Q: How does a nanobody grip a surface where charged side chains sit among nonpolar ones? That is the problem posed by this MoaD/ThiS family protein from a Verrucomicrobiota bacterium.

Target: MTVRLQYFSHLKGLRGPDRVELPEGATVAELLEAVFTAVPPLRNWDRHLLVAVGEAYADRNAVLRANDLVSLMPPVQGG

Starting nanobody: QVQLVESGGGLVQAGGSLRLSCAASGRTFSRYSSGWFRQAPGKEREIVGAITSSGGDTYYADSVRGRVTISRDYAQNTVYLQMNSLKPEDTAVYYCAAAIAVFFGDGGLYPNVKYWGQGTQVTVSS

Folding the sequences together gives this model.
């Protein structure tokens, strides 16, 4: 199944992948591990990333579906 | 679990062709992206090409582009690598892989390999 990614703020500069081909039933945690393995600098954000699937925040256990859009955001200070 | 067994390797003259096969055990293989890698003596293992789990996208390394084709038979749970116009530098052990494919906006591919085959030797004589 195809899952798409977008990045916000200074995460855009790390040139992360825009899609991952995952087995059906894969979770946000499994998606993130694939991304971090492909782009190691993104792993430095692991404990601080905010993750959304579509328009809703999601935890690492959330199950992904085909053509989901996953948004990765750094934490925002002052906001 | 997935087990991968390559076949079709051998000795071939330069300019010749070979078709490699990768037979997979396990019903979940069809859900992975698959690909072929090769390793020449004294060199690092490199991707040759990949095909997504749906078969909708293929990727080929620049060193082989235009000379190889990857295809997938879901009914037989098998992935093929057709190699044409073989050169002595294509001499290597060829490995089948099952992977999570990670794609970049510039067309780049990072294959996160979960299962490797044992390899099949391809030798191209001058």
């Amino acid at each position: 199944m195809t899952v798409r990614l977008q990045y916000f703020s200074h995460l855009k500069g790390l040139r992360g992948p825009d899609r991952v081909e995952l087995p059906e039933g894969a979770t946000v945690a499994e998606l993130l591990e694939a991304v971090f393995t492909a782009v190691p600098p993104l792993r430095n954000w692991d404990r601080h990333l905010l993750v959304a699937v579509g328009e809703a925040y999601a935890d690492r256990n959330a199950v992904l579906r085909a053509n989901d859009l996953v948004s990765l955001m750094p934490p925002v200070q002052g906001g | 679990q997935v087990q991968l067994v390559e076949s079709g390797g051998g000795l071939v003259q330069a300019g010749g062709s070979l078709r490699l096969s990768c037979a997979a055990s396990g019903r979940t293989f069809s859900r992975y992206s698959s690909g072929w890698f090769r390793q020449a003596p004294g060199k690092e293992r490199e991707i040759v090409g990949a095909i997504t789990s749906s078969g909708g996208d293929t990727y080929y390394a620049d060193s082989v582009r235009g000379r190889v084709t990857i295809s997938r038979d879901y009914a037989q749970n098998t992935v093929y690598l057709q190699m044409n116009s073989l050169k002595p530098e294509d001499t290597a052990v060829y490995y089948c892989a099952a992977a999570i494919a990670v794609f970049f906006g510039d067309g780049g591919l990072y294959p996160n390999v979960k299962y490797w085959g044992q390899g099949t030797q391809v030798t191209v004589s001058s």

A: It has to cover the nonpolar parts without stranding the charges. On the target, a strand carries Asp18, Arg19 and Glu21, flanked by loop residues Pro17 and Pro23, with helix residues Ala34, Thr37 and Ala38 nearby. The nanobody's CDR3 pairs backbone to backbone with that strand and also reaches the helix. Numbering is sequential along each chain, not an antibody scheme. All structures and binding effects here come from computation, not experiment.

Q: What does Gly105Lys do in the nanobody's CDR3?

A: It scores level with the start, which remains the working design. Glycine only grazes target Asp18; lysine rests against it but forms no salt bridge. Binder Asp57 also ends up near the like charge of target Glu21.

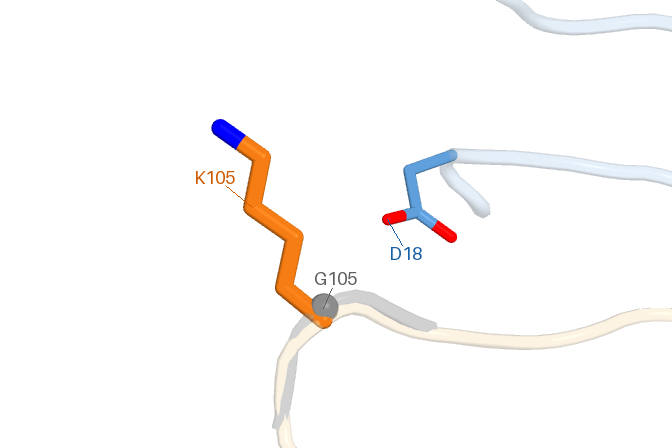
Gly105Lys beside target Asp18, with the old side chain gray, the new one orange and target residues blue. Here and below, any dashes link polar atoms that lie close in one sampled model; some don't hold up in repeat predictions, and the text doesn't count them.

Q: And Tyr32Arg + Ser33Arg + Phe104Thr + Gly105Tyr?

A: This candidate is predicted to bind far worse, with no reliable placement on the target. It gives up two rings: Tyr32, against target Pro23, and Phe104, against Gly16, Pro17 and Val39. Polar replacements may suit those patches poorly, but no single swap can be blamed.

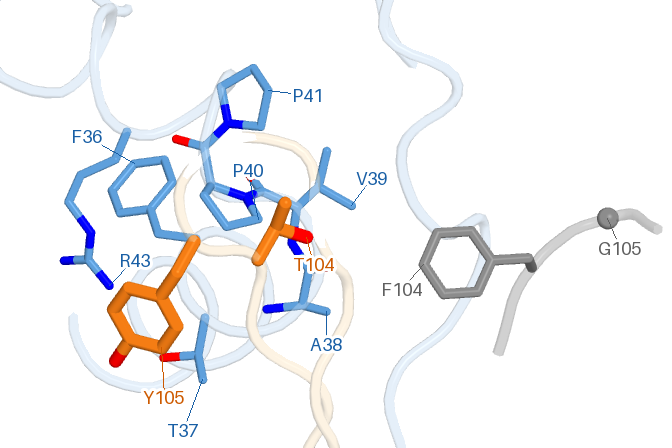
Phe104Thr + Gly105Tyr overlaid on the earlier pose, with target residues Phe36 to Pro41 and Arg43.

Q: What about Tyr110Leu in CDR3?

A: It scores below the working design. Tyrosine covers Thr37 and Ala38 on the target helix, while leucine reaches only Ala38, so the ring's breadth probably matters.

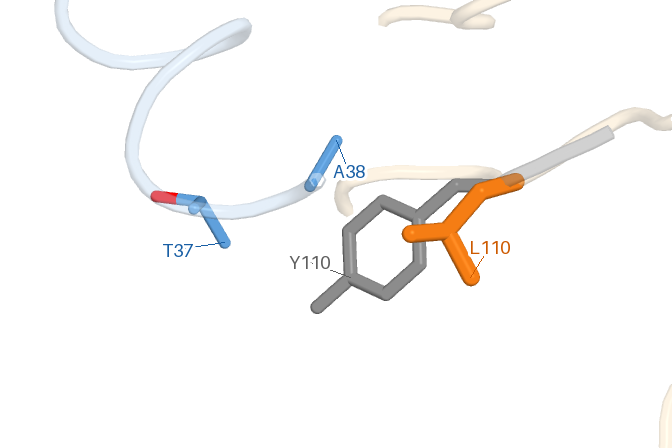
Tyr110Leu with target Thr37 and Ala38.

Q: How does Thr52Tyr + Gly105Tyr fare?

A: Predicted binding is far worse, and no dependable pose emerges. CDR2's Thr52 originally lies against target Glu21, and Gly105 by Asp18. Either new ring might crowd the strand.

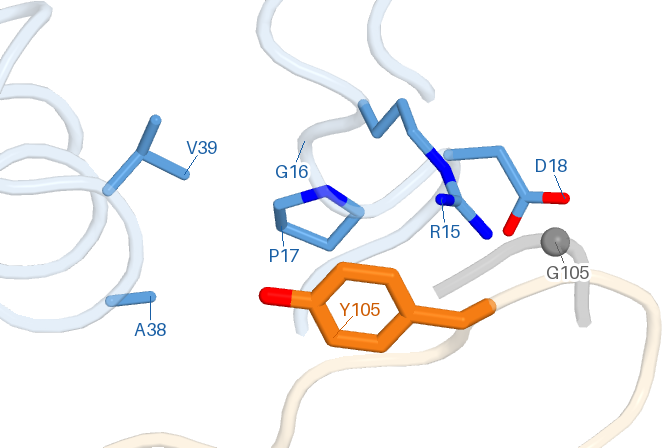
Gly105Tyr with target Arg15 to Asp18, Ala38 and Val39.

Q: What happens with Arg31Gln + Tyr32Leu + Ser53Gly + Ile100Leu?

A: The candidate scores far below the working design. Gln31 hydrogen-bonds to the target's Glu24 backbone, Gly53's backbone bonds to Glu21, and Leu100 keeps isoleucine's contacts with Leu22 and Pro23. But Leu32 only brushes Pro23, where tyrosine lay against it, which may contribute to the drop.

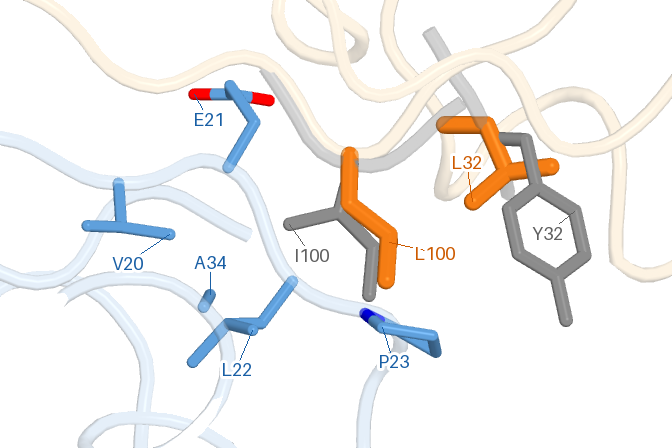
Ile100Leu + Tyr32Leu with target Val20 to Pro23 and Ala34.

Q: And Phe103Met + Phe104Leu + Gly105Phe + Asn112Tyr, all in CDR3?

A: It is predicted to bind far worse, and its position is uncertain. In the working design, Phe103 pairs with the target backbone at Asp18 and Arg19, and Phe104 covers the adjoining loop. Remodelling three consecutive residues may upset that fit.

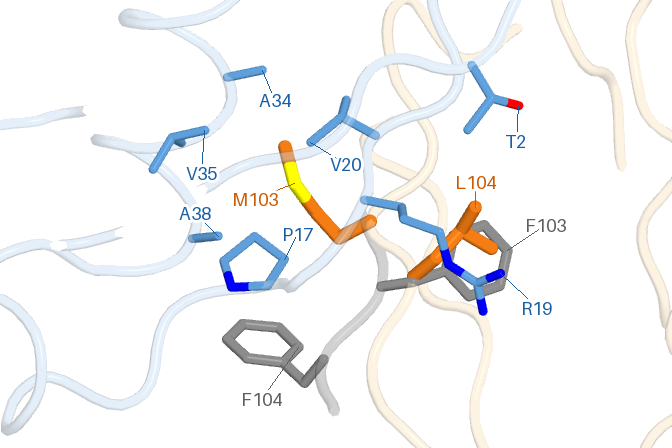
Phe103Met + Phe104Leu with target residues including Pro17, Arg19, Val20 and Ala38.

Q: What comes of Phe103Leu + Asn112Val?

A: The pair scores above the start and becomes the working design. Leu103 keeps the backbone bonds and the contact with target Arg19, though not Glu21. Asn112 hardly met the helix, whereas Val112 sits against Ala34 and Thr37. Matching their methyl groups with a nonpolar side chain plausibly helps, but neither swap is tested alone.

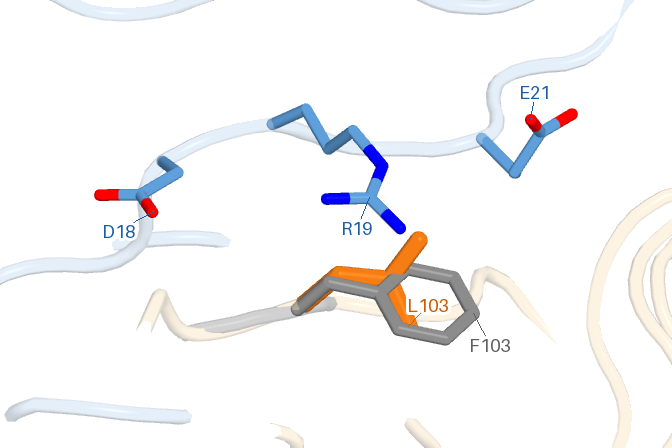
Phe103Leu with target Asp18, Arg19 and Glu21.

Q: What about Arg31Lys + Phe104Val + Gly105Tyr + Tyr110Trp?

A: This scores far below the working design. The pose shifts: Val104 takes up the pairing with target Asp18 and Arg19, and Tyr105 takes Phe104's place on Gly16 and Pro17. Trp110 finds no lasting contact, and CDR1 loosens from Pro23. CDR3 appears to slip by one residue along the strand.

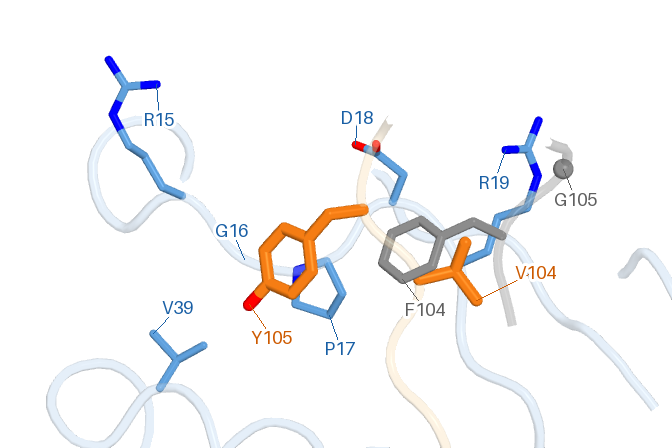
Phe104Val + Gly105Tyr, the old binder overlaid on the new pose, with target Arg15 to Arg19 and Val39.

Q: How does Tyr32Val + Ser54Arg do?

A: It is predicted to bind worse. Val32 still meets target Pro23, but binder Arg31 no longer does. Ser54 was just within reach of Glu21; arginine, despite its complementary charge, settles on no target residue.

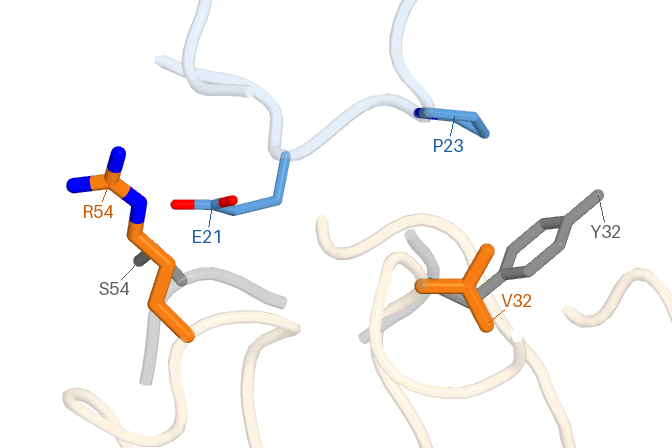
Tyr32Val + Ser54Arg with target Glu21 and Pro23.

Q: And Ser33Asn + Thr52Arg + Ala101Val + Leu103Gln?

A: The candidate falls far below the working design in score. Target Glu21 gains a hydrogen bond from Asn33 and a salt bridge from Arg52, and CDR3's backbone pairing survives. However, binder Ser53 loses its bond to Glu21, Val102 leaves Ala38, and Tyr110 leaves Thr37. Exposed polar pairs compete with water and may not repay that lost packing.

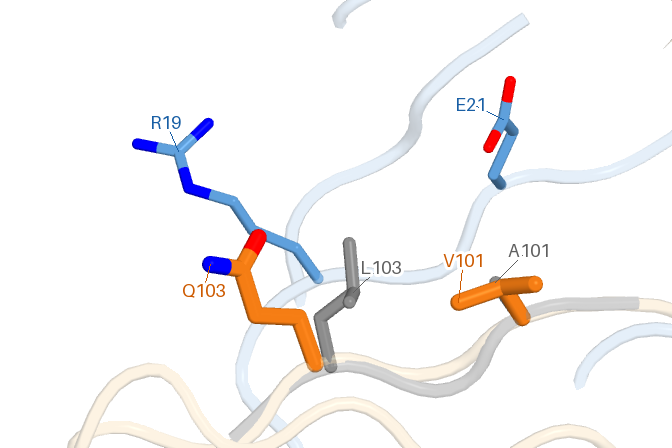
Leu103Gln + Ala101Val with target Arg19 and Glu21.

Q: What does Ser33Asn + Phe104Trp give?

A: Predicted binding is worse. Trp104 keeps phenylalanine's contacts and adds hydrogen bonds to the target backbone at Arg15 and Gly16. Asn33, like serine, only skims Glu21, and Ser53's bond to that glutamate disappears. The contacts do not clearly explain the decline.

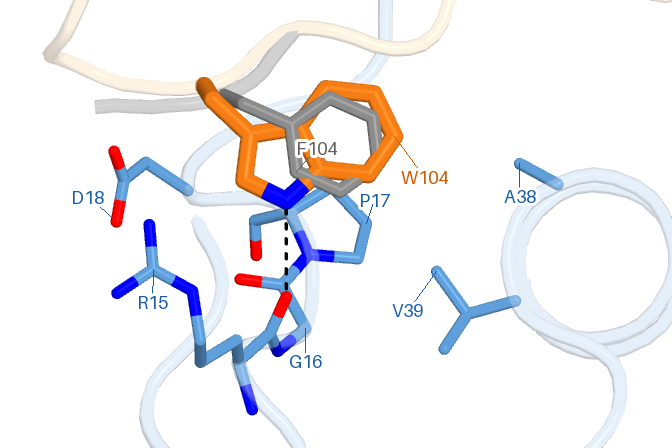
Phe104Trp with target Arg15 to Asp18, Ala38 and Val39.

Q: What about Thr52Leu?

A: It is predicted to bind better and is carried forward. Like threonine, leucine lies against target Glu21, but now binder Ser54 hydrogen-bonds to Glu21 through both backbone and side chain, and also to Thr2. Leucine may suit the glutamate's carbon stem while leaving its charged tip available.

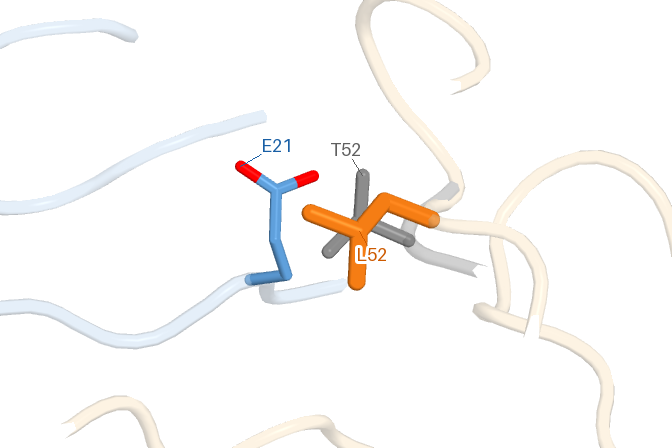
Thr52Leu with target Glu21.

Q: And Gly55Ser + Ala99Ile + Phe104Tyr + Gly105Pro?

A: This scores above the working design and replaces it. Pro105 settles against target Asp18, which glycine merely grazed. Tyr104 keeps Gly16 and Pro17 but not Val39. Positions 55 and 99 have no stable target contact before or after, and the Ser53–Glu21 and Ser54–Thr2 bonds vanish. Proline may stiffen CDR3 usefully, though the credit cannot be divided.

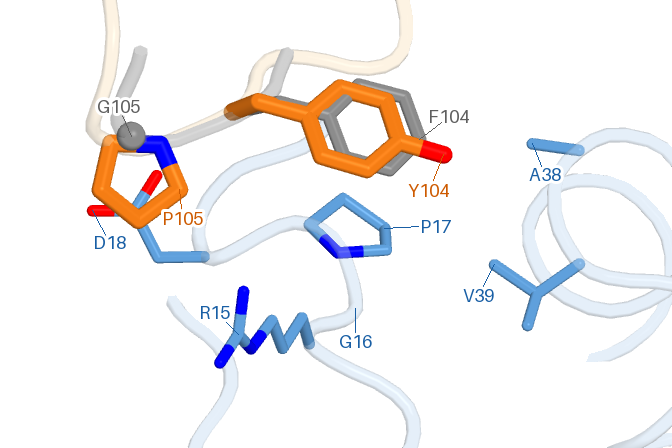
Phe104Tyr + Gly105Pro with target Arg15 to Asp18, Ala38 and Val39.

Q: How does Leu103Lys + Tyr104Arg fare?

A: It is predicted to bind far worse. Unlike leucine, Lys103 puts a positive charge near target Arg19 and lacks the backbone bond to Asp18. Arg104 abandons Gly16 and Pro17. Repulsion and lost packing probably both contribute.

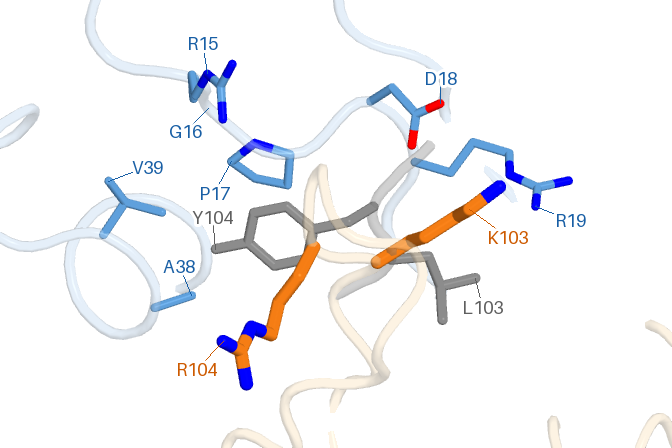
Leu103Lys + Tyr104Arg with target Arg15 to Arg19, Ala38 and Val39.

Q: What of Tyr32His + Ser33Asp + Ser54Asp + Tyr104Gly?

A: It scores far below the working design, without a trustworthy pose. Both aspartates replace serines near target Glu21, inviting repulsion, and glycine removes the ring covering Gly16 and Pro17. Any of these could be responsible.

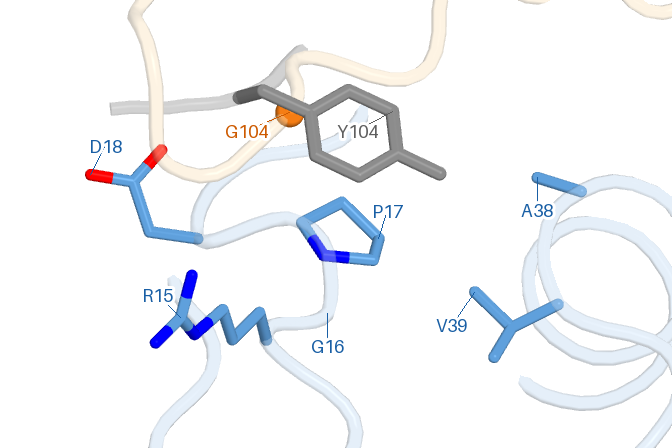
Tyr104Gly overlaid on the earlier pose, with target Arg15 to Asp18, Ala38 and Val39.

Q: And Leu103Lys + Tyr104Met?

A: Binding is predicted to be worse. Lys103 again lacks the backbone bond to target Asp18, and Met104 only brushes Pro17, Ala38 and Val39. The drop is smaller than with Leu103Lys + Tyr104Arg, suggesting that position 104 tolerates a nonpolar chain better than a positive one.

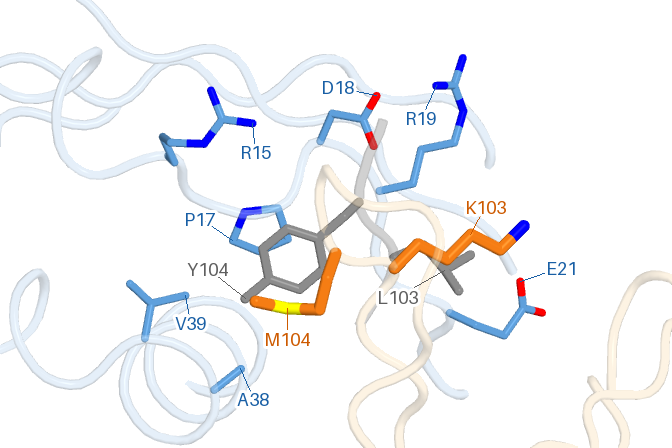
Tyr104Met + Leu103Lys with target residues including Pro17, Asp18, Arg19 and Val39.

Q: Which design comes out best?

A: The one carrying Thr52Leu + Gly55Ser + Ala99Ile + Phe103Leu + Phe104Tyr + Gly105Pro + Asn112Val. It is predicted to bind far better than the start, with a confidently modelled interface.

Final nanobody: QVQLVESGGGLVQAGGSLRLSCAASGRTFSRYSSGWFRQAPGKEREIVGAILSSSGDTYYADSVRGRVTISRDYAQNTVYLQMNSLKPEDTAVYYCAAIIAVLYPDGGLYPVVKYWGQGTQVTVSS

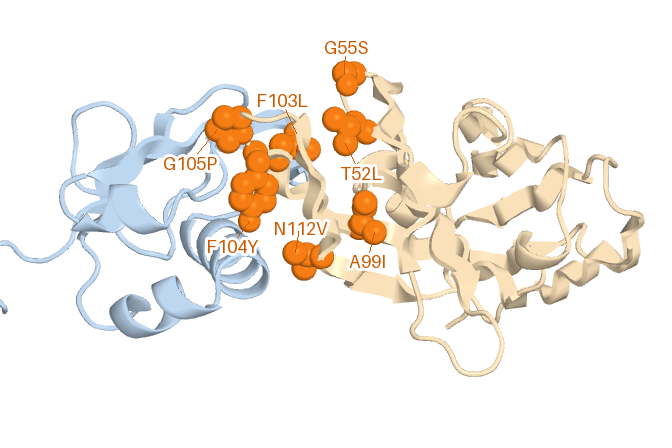
The final complex, target pale blue and binder pale orange, with side chains that differ from the start as orange spheres.

Q: What does this target want from a binder?

A: The predictions favor backbone pairing surrounded by nonpolar packing. Binder Ala101 and Leu103 pair with target Glu21, Asp18 and Arg19, while Val102 nestles between strand and helix. Position 104 suits phenylalanine or tyrosine over Gly16 and Pro17, and proline fits at 105. Tyr110 and Val112 cover the helix; Arg31, Tyr32 and Ile100 cover Pro23. At Glu21, the favored arrangement is Leu52 alongside hydrogen bonds from Ser54.

The predictions disfavor trading Tyr110 for leucine. Candidates with aromatic rings at 105, lysine at 103, replacements for Tyr32 or acids near Glu21 also score lower, though always in combination with other swaps. Extra hydrogen bonds or a salt bridge do not by themselves ensure better predicted binding.